Editing a nanobody against a MoaD/ThiS family protein

The target is a MoaD/ThiS family protein from a Euryarchaeota archaeon. Its site spans the N-terminal tail, exposed strands, a loop and a neighboring helix rich in acidic residues.

Target sequence: MGMNKLKFTLKLFASFREAFGNSSVEYEMPEGSTAGDLVEEVLTTFPSLERFRGHVVVTINKQSVSPEIKVEEGDEVSILPPVSGG

Starting nanobody sequence: QVQLVESGGGSVQAGGSLRLSCAASGYIFDIRYMAWFRQAPGKGDERVAVIYTRIGRANYADSVKGRFTISQDNAKNTVYLQMNSLKPEDTALYYCASYTGIGSEDSETNWGQGTQVTVSS

The predicted pose of the binder on its target:
């Protein structure tokens, strides 16, 4: 049943990869979910990532997006934490 | 496994209000979001509201926006649907769903039996 759910590829790096245990996962969220909803859910799910709040970049299909941009079915989404010295 | 039990349905005149409850039990720790759906006679299912239970954000169908409010009480593992300014077209079987898992391999949707709402003109 795909009723009102989105499925997309979530790519994970550094501490995010460590928290999820994978560099890439198929992620499900309700239709209408935004990049901001994704970040908030991830940070709430993994307390070890809380220190990155306000400091991550989300890309959808390799384009940086603001938090209110909606994720769509089949997107490739990345959460990019800040890099020290970078 | 998650069990969902709805309550609060009934009959009301147009313009009235009702509050539905959906109590979750069982393997509730994996629930990521919960939703209210409705099925009107002769129509397909419509998701009227969803709440991201871990963060508290809610989204609504355009048909109910401004009239319905979804909320949660995590101490009771219950979500609510406050329905105001009810119209005859809101008449439907209302049922809740819960969604678990992070990836599609682990995901599971659980459905309640539903509670009938009838709005008379």
């Amino acid at each position: 049943m795909g009723m009102n759910k989105l499925k997309f590829t979530l790519k994970l790096f550094a501490s995010f990869r460590e928290a999820f245990g994978n560099s890439s996962v198929e992620y499900e969220m309700p239709e209408g979910s935004t990049a901001g909803d994704l970040v908030e859910e991830v940070l709430t799910t993994f307390p070890s990532l809380e220190r990155f709040r306000g400091h991550v970049v989300v890309t959808i299909n390799k384009q940086s997006v603001s938090p209110e941009i909606k994720v769509e079915e089949g997107d490739e989404v990345s959460i990019l934490p800040p890099v020290s010295g970078g | 496994q998650v069990q969902l039990v709805e309550s609060g349905g009934g009959s009301v005149q147009a313009g009235g209000s009702l509050r539905l409850s959906c109590a979750a039990s069982g393997y509730i720790f994996d629930i990521r979001y919960m939703a209210w759906f409705r099925q009107a006679p002769g129509k397909g299912d419509e998701r009227v509201a969803v709440i991201y239970t871990r963060i508290g954000r809610a989204n609504y169908a355009d048909s109910v926006k401004g009239r319905f409010t979804i909320s949660q009480d995590n101490a009771k593992n219950t979500v609510y649907l406050q329905m105001n300014s009810l119209k005859p077209e809101d008449t439907a079987l209302y049922y809740c769903a819960s969604y678990t898992g992070i990836g599609s391999e682990d995901s599971e949707t659980n459905w309640g039996q539903g509670t009938q709402v009838t709005v008379s003109s």

All structures and binding effects described here are computed, and none is measured in a laboratory. Numbering runs sequentially along each chain rather than by an antibody scheme. Each candidate changes the nanobody, and is built from and compared with the best design so far.

The first candidate is R57→G, in CDR2, where the arginine forms a salt bridge with target D37. The calculation strongly disfavors it. No reliable bound arrangement emerges, so the reason must be inferred: glycine gives up a charge suited to the acidic helix and may also loosen the loop.

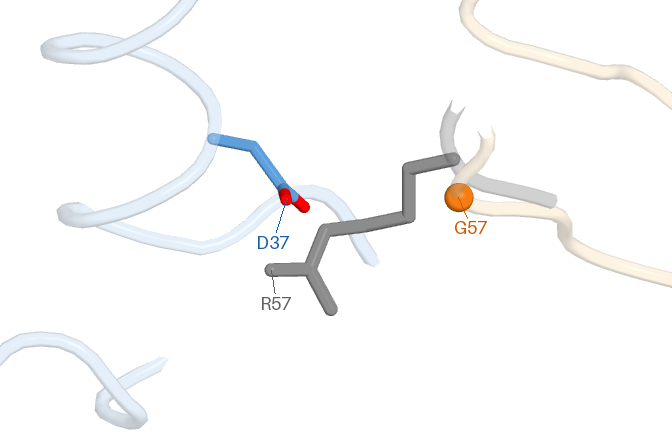
R57→G beside target D37, with the old side chain in gray, the new one in orange and target residues in blue. Dashes in these pictures mark polar contacts in a single prediction; the text follows the consensus of the predictions, so the two can differ.

Y33→V replaces a CDR1 tyrosine that rests against target M29 and P30. This edit is disfavored, and the nanobody's placement becomes uncertain. A short, branched valine probably cannot cover the surface that the ring does.

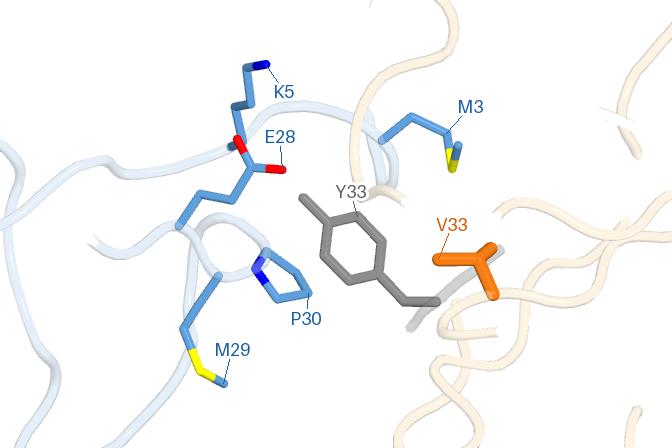
Y33→V with target M3, K5, E28, M29 and P30.

Y52→G removes a CDR2 ring that touches target M29, P30, S33 and D37 and hydrogen-bonds to S33. The calculation is about indifferent, and the tyrosine stays. Glycine makes no steady contact, but nanobody Y33 leaves target M29 and, along with nanobody I55, reaches target E41. These adjustments may offset the loss, suggesting that a well-connected residue can still be replaceable.

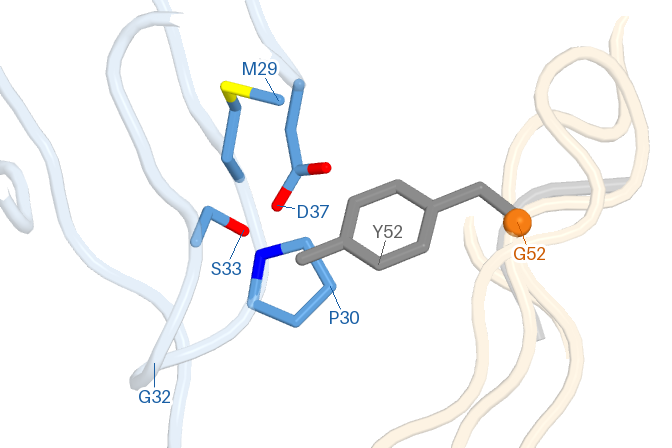
Y52→G with target M29, P30, G32, S33 and D37.

R54→Q changes a CDR2 arginine that hydrogen-bonds to target T45. The result is disfavored. Glutamine only grazes target T44, and it plausibly lacks both the reach for the original bond and a charge to complement the helix.

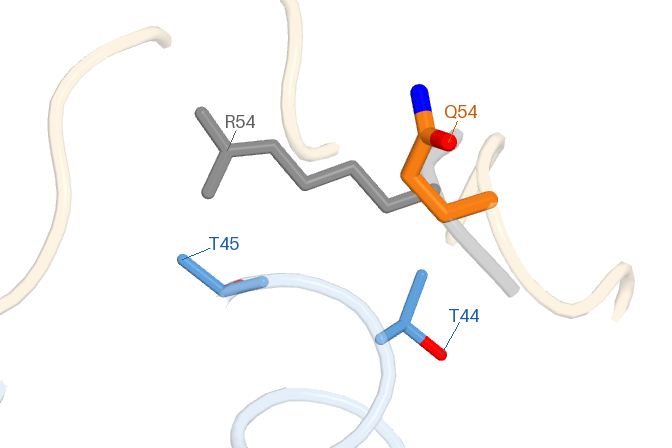
R54→Q beside target T44 and T45.

R32→H/R54→W/G103→F alters all three CDRs. Nanobody R32 lies against target Y27, hydrogen-bonds to the E28 backbone and forms a salt bridge with E41. Nanobody R54 bonds to target T45, while G103 brushes target E26. The combination is strongly disfavored and yields no dependable model of the complex. Losing two arginines beside an acidic surface is a likely cost, although no single edit can be blamed.

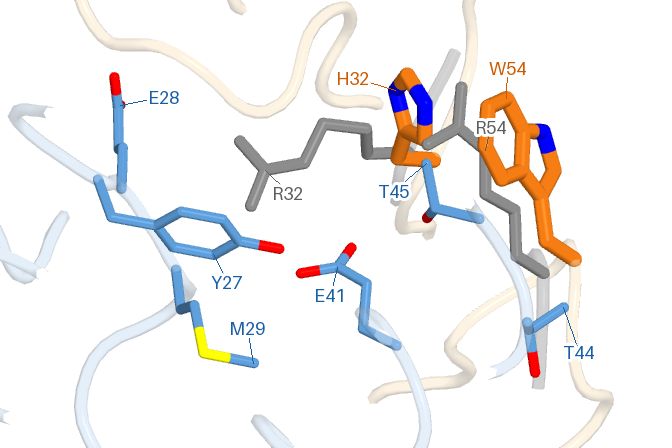
R32→H/R54→W with target Y27, E28, M29, E41, T44 and T45.

In CDR3, S107→P replaces a serine that hydrogen-bonds to target E28. The calculation strongly disfavors this candidate and cannot place it with confidence. Proline has neither a hydroxyl nor a backbone amide hydrogen to donate, and its ring may distort the loop.

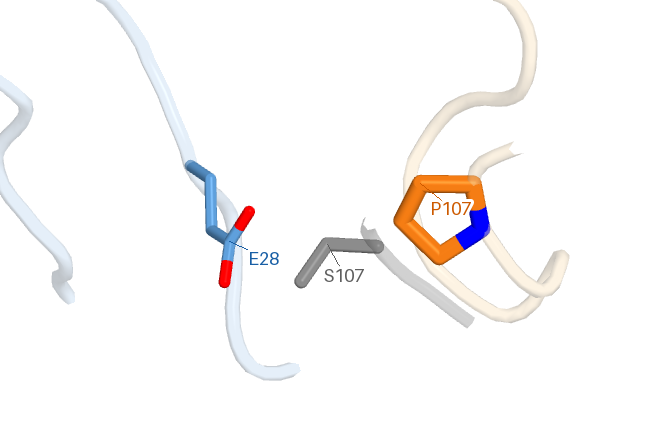
S107→P beside target E28.

S107→F exchanges the same serine, with its bond to target E28, for an aromatic residue. It is disfavored. Phenylalanine lies against target K5 and E28, and nanobody Y33 gains contact and a hydrogen bond with target E41. These gains apparently do not make up for the serine, and both edits here point to a preference for a small hydrogen-bond donor.

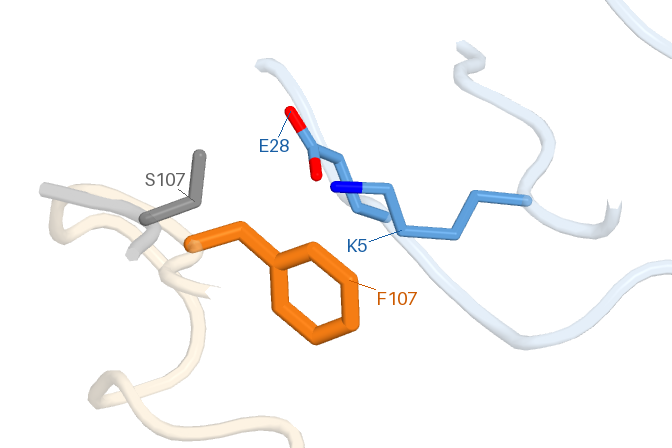
S107→F with target K5 and E28.

I102→K changes a CDR3 isoleucine that touches target F20 and Y27 and shares a backbone hydrogen bond with E28. The edit is disfavored, leaving the bound geometry unresolved. Placing a charge in this aromatic patch is probably costly, even on a generally acidic target.

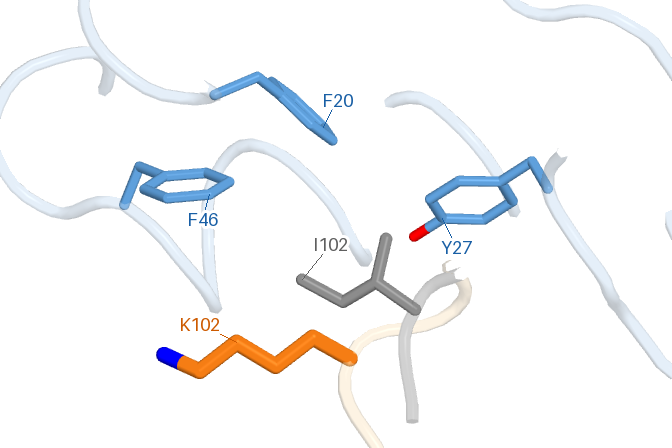
I102→K with target F20, Y27 and F46.

G103→T adds a side chain where CDR3 only skims target E26. The calculation favors it, and it becomes the best design so far. Threonine settles against target V25, while nanobody S104 gains a hydrogen bond to target E28 and nanobody Y33 reaches target E41. Because β-branched residues suit extended backbones, threonine may steady the loop alongside the target strand.

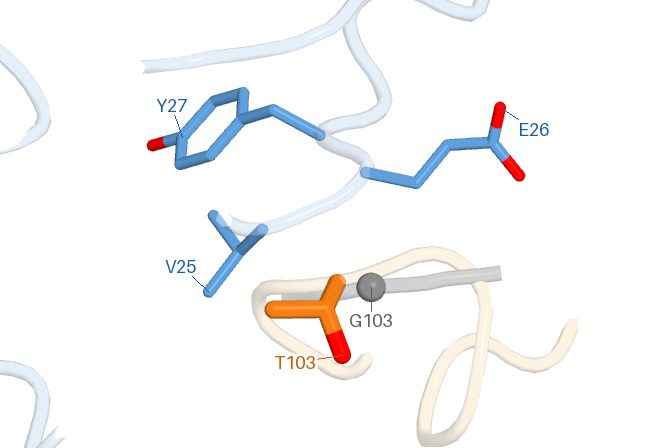
G103→T with target V25, E26 and Y27.

With T103 carried forward, V50→M lengthens a CDR2 side chain that sits against target P30. This candidate is strongly disfavored. Methionine still touches P30, but nanobody R47 loses its contact and backbone hydrogen bond with target N4, and nanobody Y33 leaves target E41. Despite new contacts with target G2 and M3, the extra length seems to disturb a close fit.

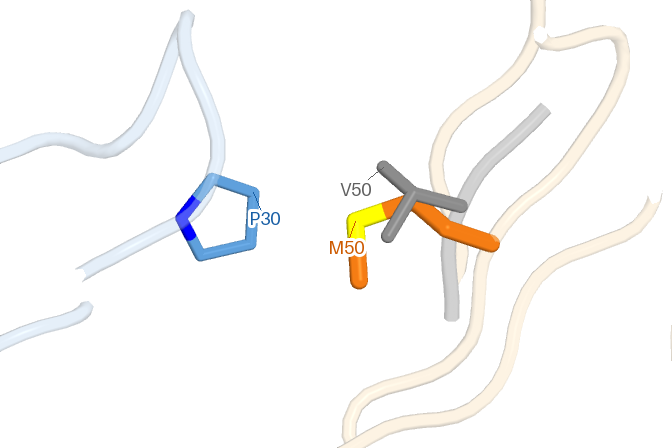
V50→M beside target P30.

Y33→W/Y52→L replaces two tyrosines that both touch target M29 and P30. The first also meets target E41, and the second meets D37 and hydrogen-bonds to S33. The pair is favored and joins T103 in the best design so far. Tryptophan spans target M3, E28, M29 and P30, while leucine keeps M29, P30 and D37 but gives up S33. Nanobody framework residues F37 and R47 gain contacts with the target's tail as CDR3 loses some along the strands. Broader nonpolar coverage may explain the gain, though the credit cannot be divided between the edits.

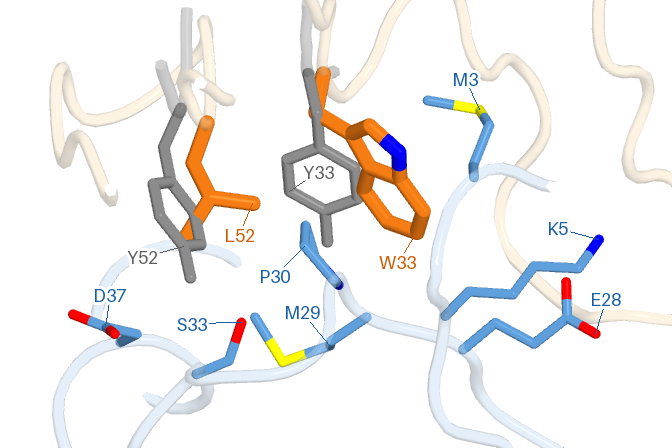
Y33→W/Y52→L with target M3, K5, E28, M29, P30, S33 and D37.

I55→N changes a CDR2 isoleucine that now lies across target D37, E40 and E41. The calculation disfavors the change. Asparagine hydrogen-bonds to D37, but nanobody R54 loses its bond to target T45 and nanobody L52 leaves target M29. Acidic side chains have nonpolar stems, and covering them may be worth more than one exposed hydrogen bond.

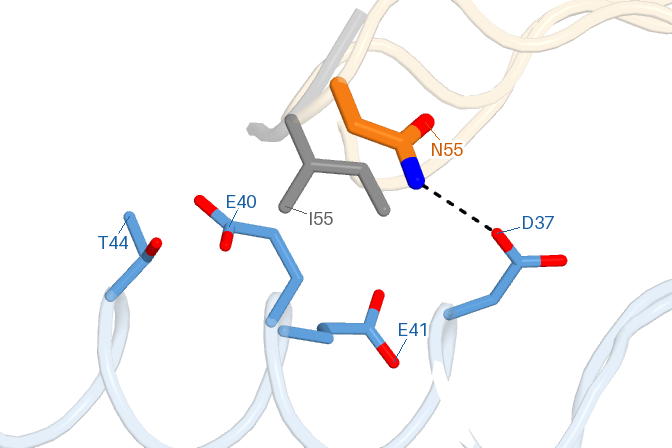
I55→N with target D37, E40, E41 and T44.

W33→M puts a flexible chain in place of the ring that spans target M3, E28, M29 and P30. It is strongly disfavored. Methionine retains only M29 and P30, and nanobody L52 loses target M29 and D37. Together with the earlier valine, this suggests that position 33 needs a broad aromatic face as well as hydrophobicity.

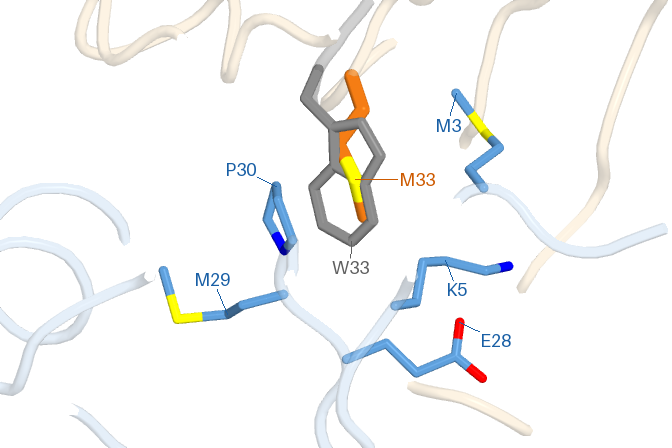
W33→M with target M3, K5, E28, M29 and P30.

R54→H returns to the arginine that bonds to target T45. This candidate is disfavored by the calculation. Histidine rests against target T44 instead, and nanobody I55 loses target E41. Like glutamine, a shorter and mostly neutral histidine appears to be a poor substitute for arginine.

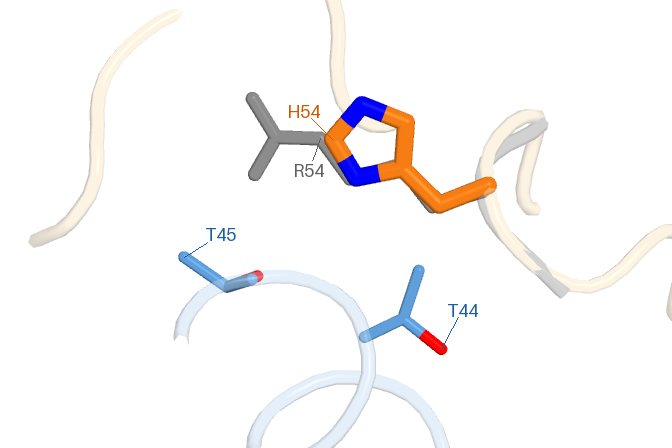
R54→H beside target T44 and T45.

The next candidate is L52→I/I102→F/S104→P. Beforehand, the leucine touches target M29, P30 and D37, and the isoleucine touches target F20 and F46. The serine contacts target E26 and E28 and hydrogen-bonds to the E26 backbone. The calculation disfavors the set. Nanobody I52 meets target P30 and E41, F102 leaves the aromatic patch for target T45, and P104 touches target K7, E26 and E28 without the hydrogen bonds. Proline's missing amide hydrogen is one plausible cause, but any of the edits could contribute.

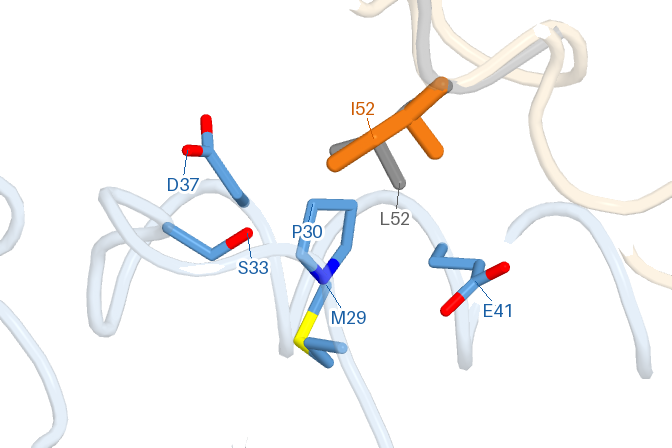
L52→I with target M29, P30, S33, D37 and E41.

R32→F/W33→F/S104→G changes the arginine linking target Y27, E28 and E41, the tryptophan covering target M3 and E28 through P30, and the serine paired with target E26. The combination is strongly disfavored, and its position on the target is uncertain. Loss of the arginine's polar network is a reasonable suspect, as is glycine's flexibility, but neither is tested alone.

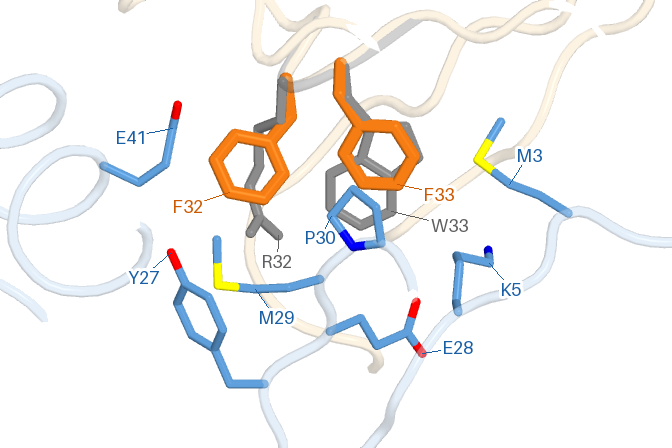
R32→F/W33→F with target M3, K5, Y27, E28, M29, P30 and E41.

W33→F/S104→V/T109→D changes the same tryptophan and serine, along with a CDR3 threonine that touches target M3. Favored by the calculation, it becomes the best design so far. Phenylalanine covers target M3, K5, M29 and P30. Valine keeps the backbone pairing with target E26 while touching K7, E26, Y27 and E28. Aspartate holds on to target M3 and adds a salt bridge to K5, a residue that nanobody Y99 also regains. A strand-friendly valine and a new charge pair may both help, though their effects are not separated. The result also shows that F33 can be tolerated, despite its presence in the preceding candidate.

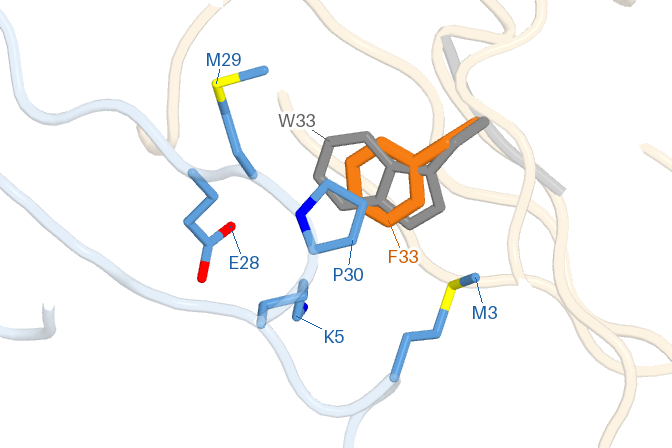
W33→F with target M3, K5, E28, M29 and P30.

L52→V/S98→A/T103→D edits the leucine against target M29, P30 and D37, a CDR3 serine that scarcely reaches target M3, and the threonine against target V25. This set is disfavored. The contacts of nanobody positions 98 and 103 persist, while valine keeps target P30 but trades M29 and D37 for E41. Isoleucine at 52 shows the same shift, hinting that β-branching fits poorly there, although an aspartate near target E26 could also be costly.

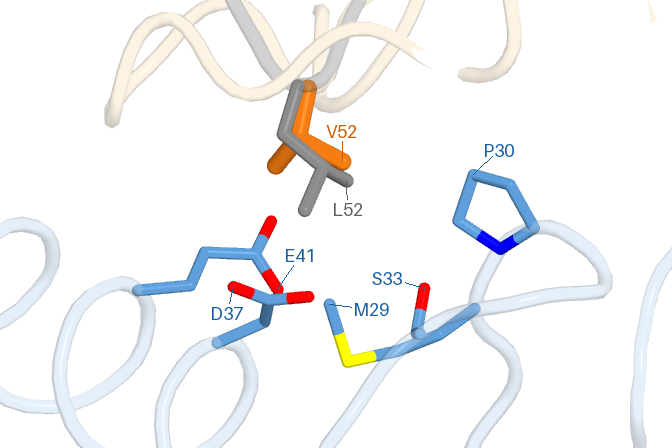
L52→V with target M29, P30, S33, D37 and E41.

The best design overall carries Y33→F/Y52→L/G103→T/S104→V/T109→D. The calculation strongly favors it over the starting nanobody and predicts its interface with confidence.

Final nanobody sequence: QVQLVESGGGSVQAGGSLRLSCAASGYIFDIRFMAWFRQAPGKGDERVAVILTRIGRANYADSVKGRFTISQDNAKNTVYLQMNSLKPEDTALYYCASYTGITVEDSEDNWGQGTQVTVSS

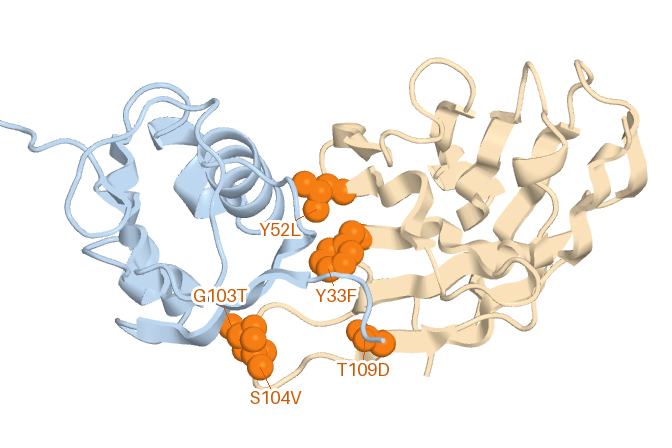
The final complex, with the target in pale blue, the nanobody in pale orange and side chains that differ from the start as orange spheres.

Against this target, the predictions favor a closely fitted nonpolar center around target M29 and P30: an aromatic ring at nanobody position 33, a compact valine at 50 and leucine at the more forgiving position 52. Along the acidic helix, they favor arginines at nanobody positions 54 and 57, reaching target T45 and D37, with a nonpolar I55 between them. Nanobody R32, paired with target E41, also appears worth keeping, although that evidence comes from combined edits.

In CDR3, the predictions favor a hydrophobic I102 against target F20 and F46, threonine at 103, a residue at 104 that preserves backbone pairing with target E26, and a small polar S107. Valine at 104 and an aspartate at 109 facing target K5 are favored as part of a set, while framework residues F37, R47 and W111 hold the target's tail in the model. The nanobody changes to avoid, by these predictions, are removing the helix-facing arginines, losing the ring at 33, lengthening 50, making 55 polar, charging 102 and putting proline at 107.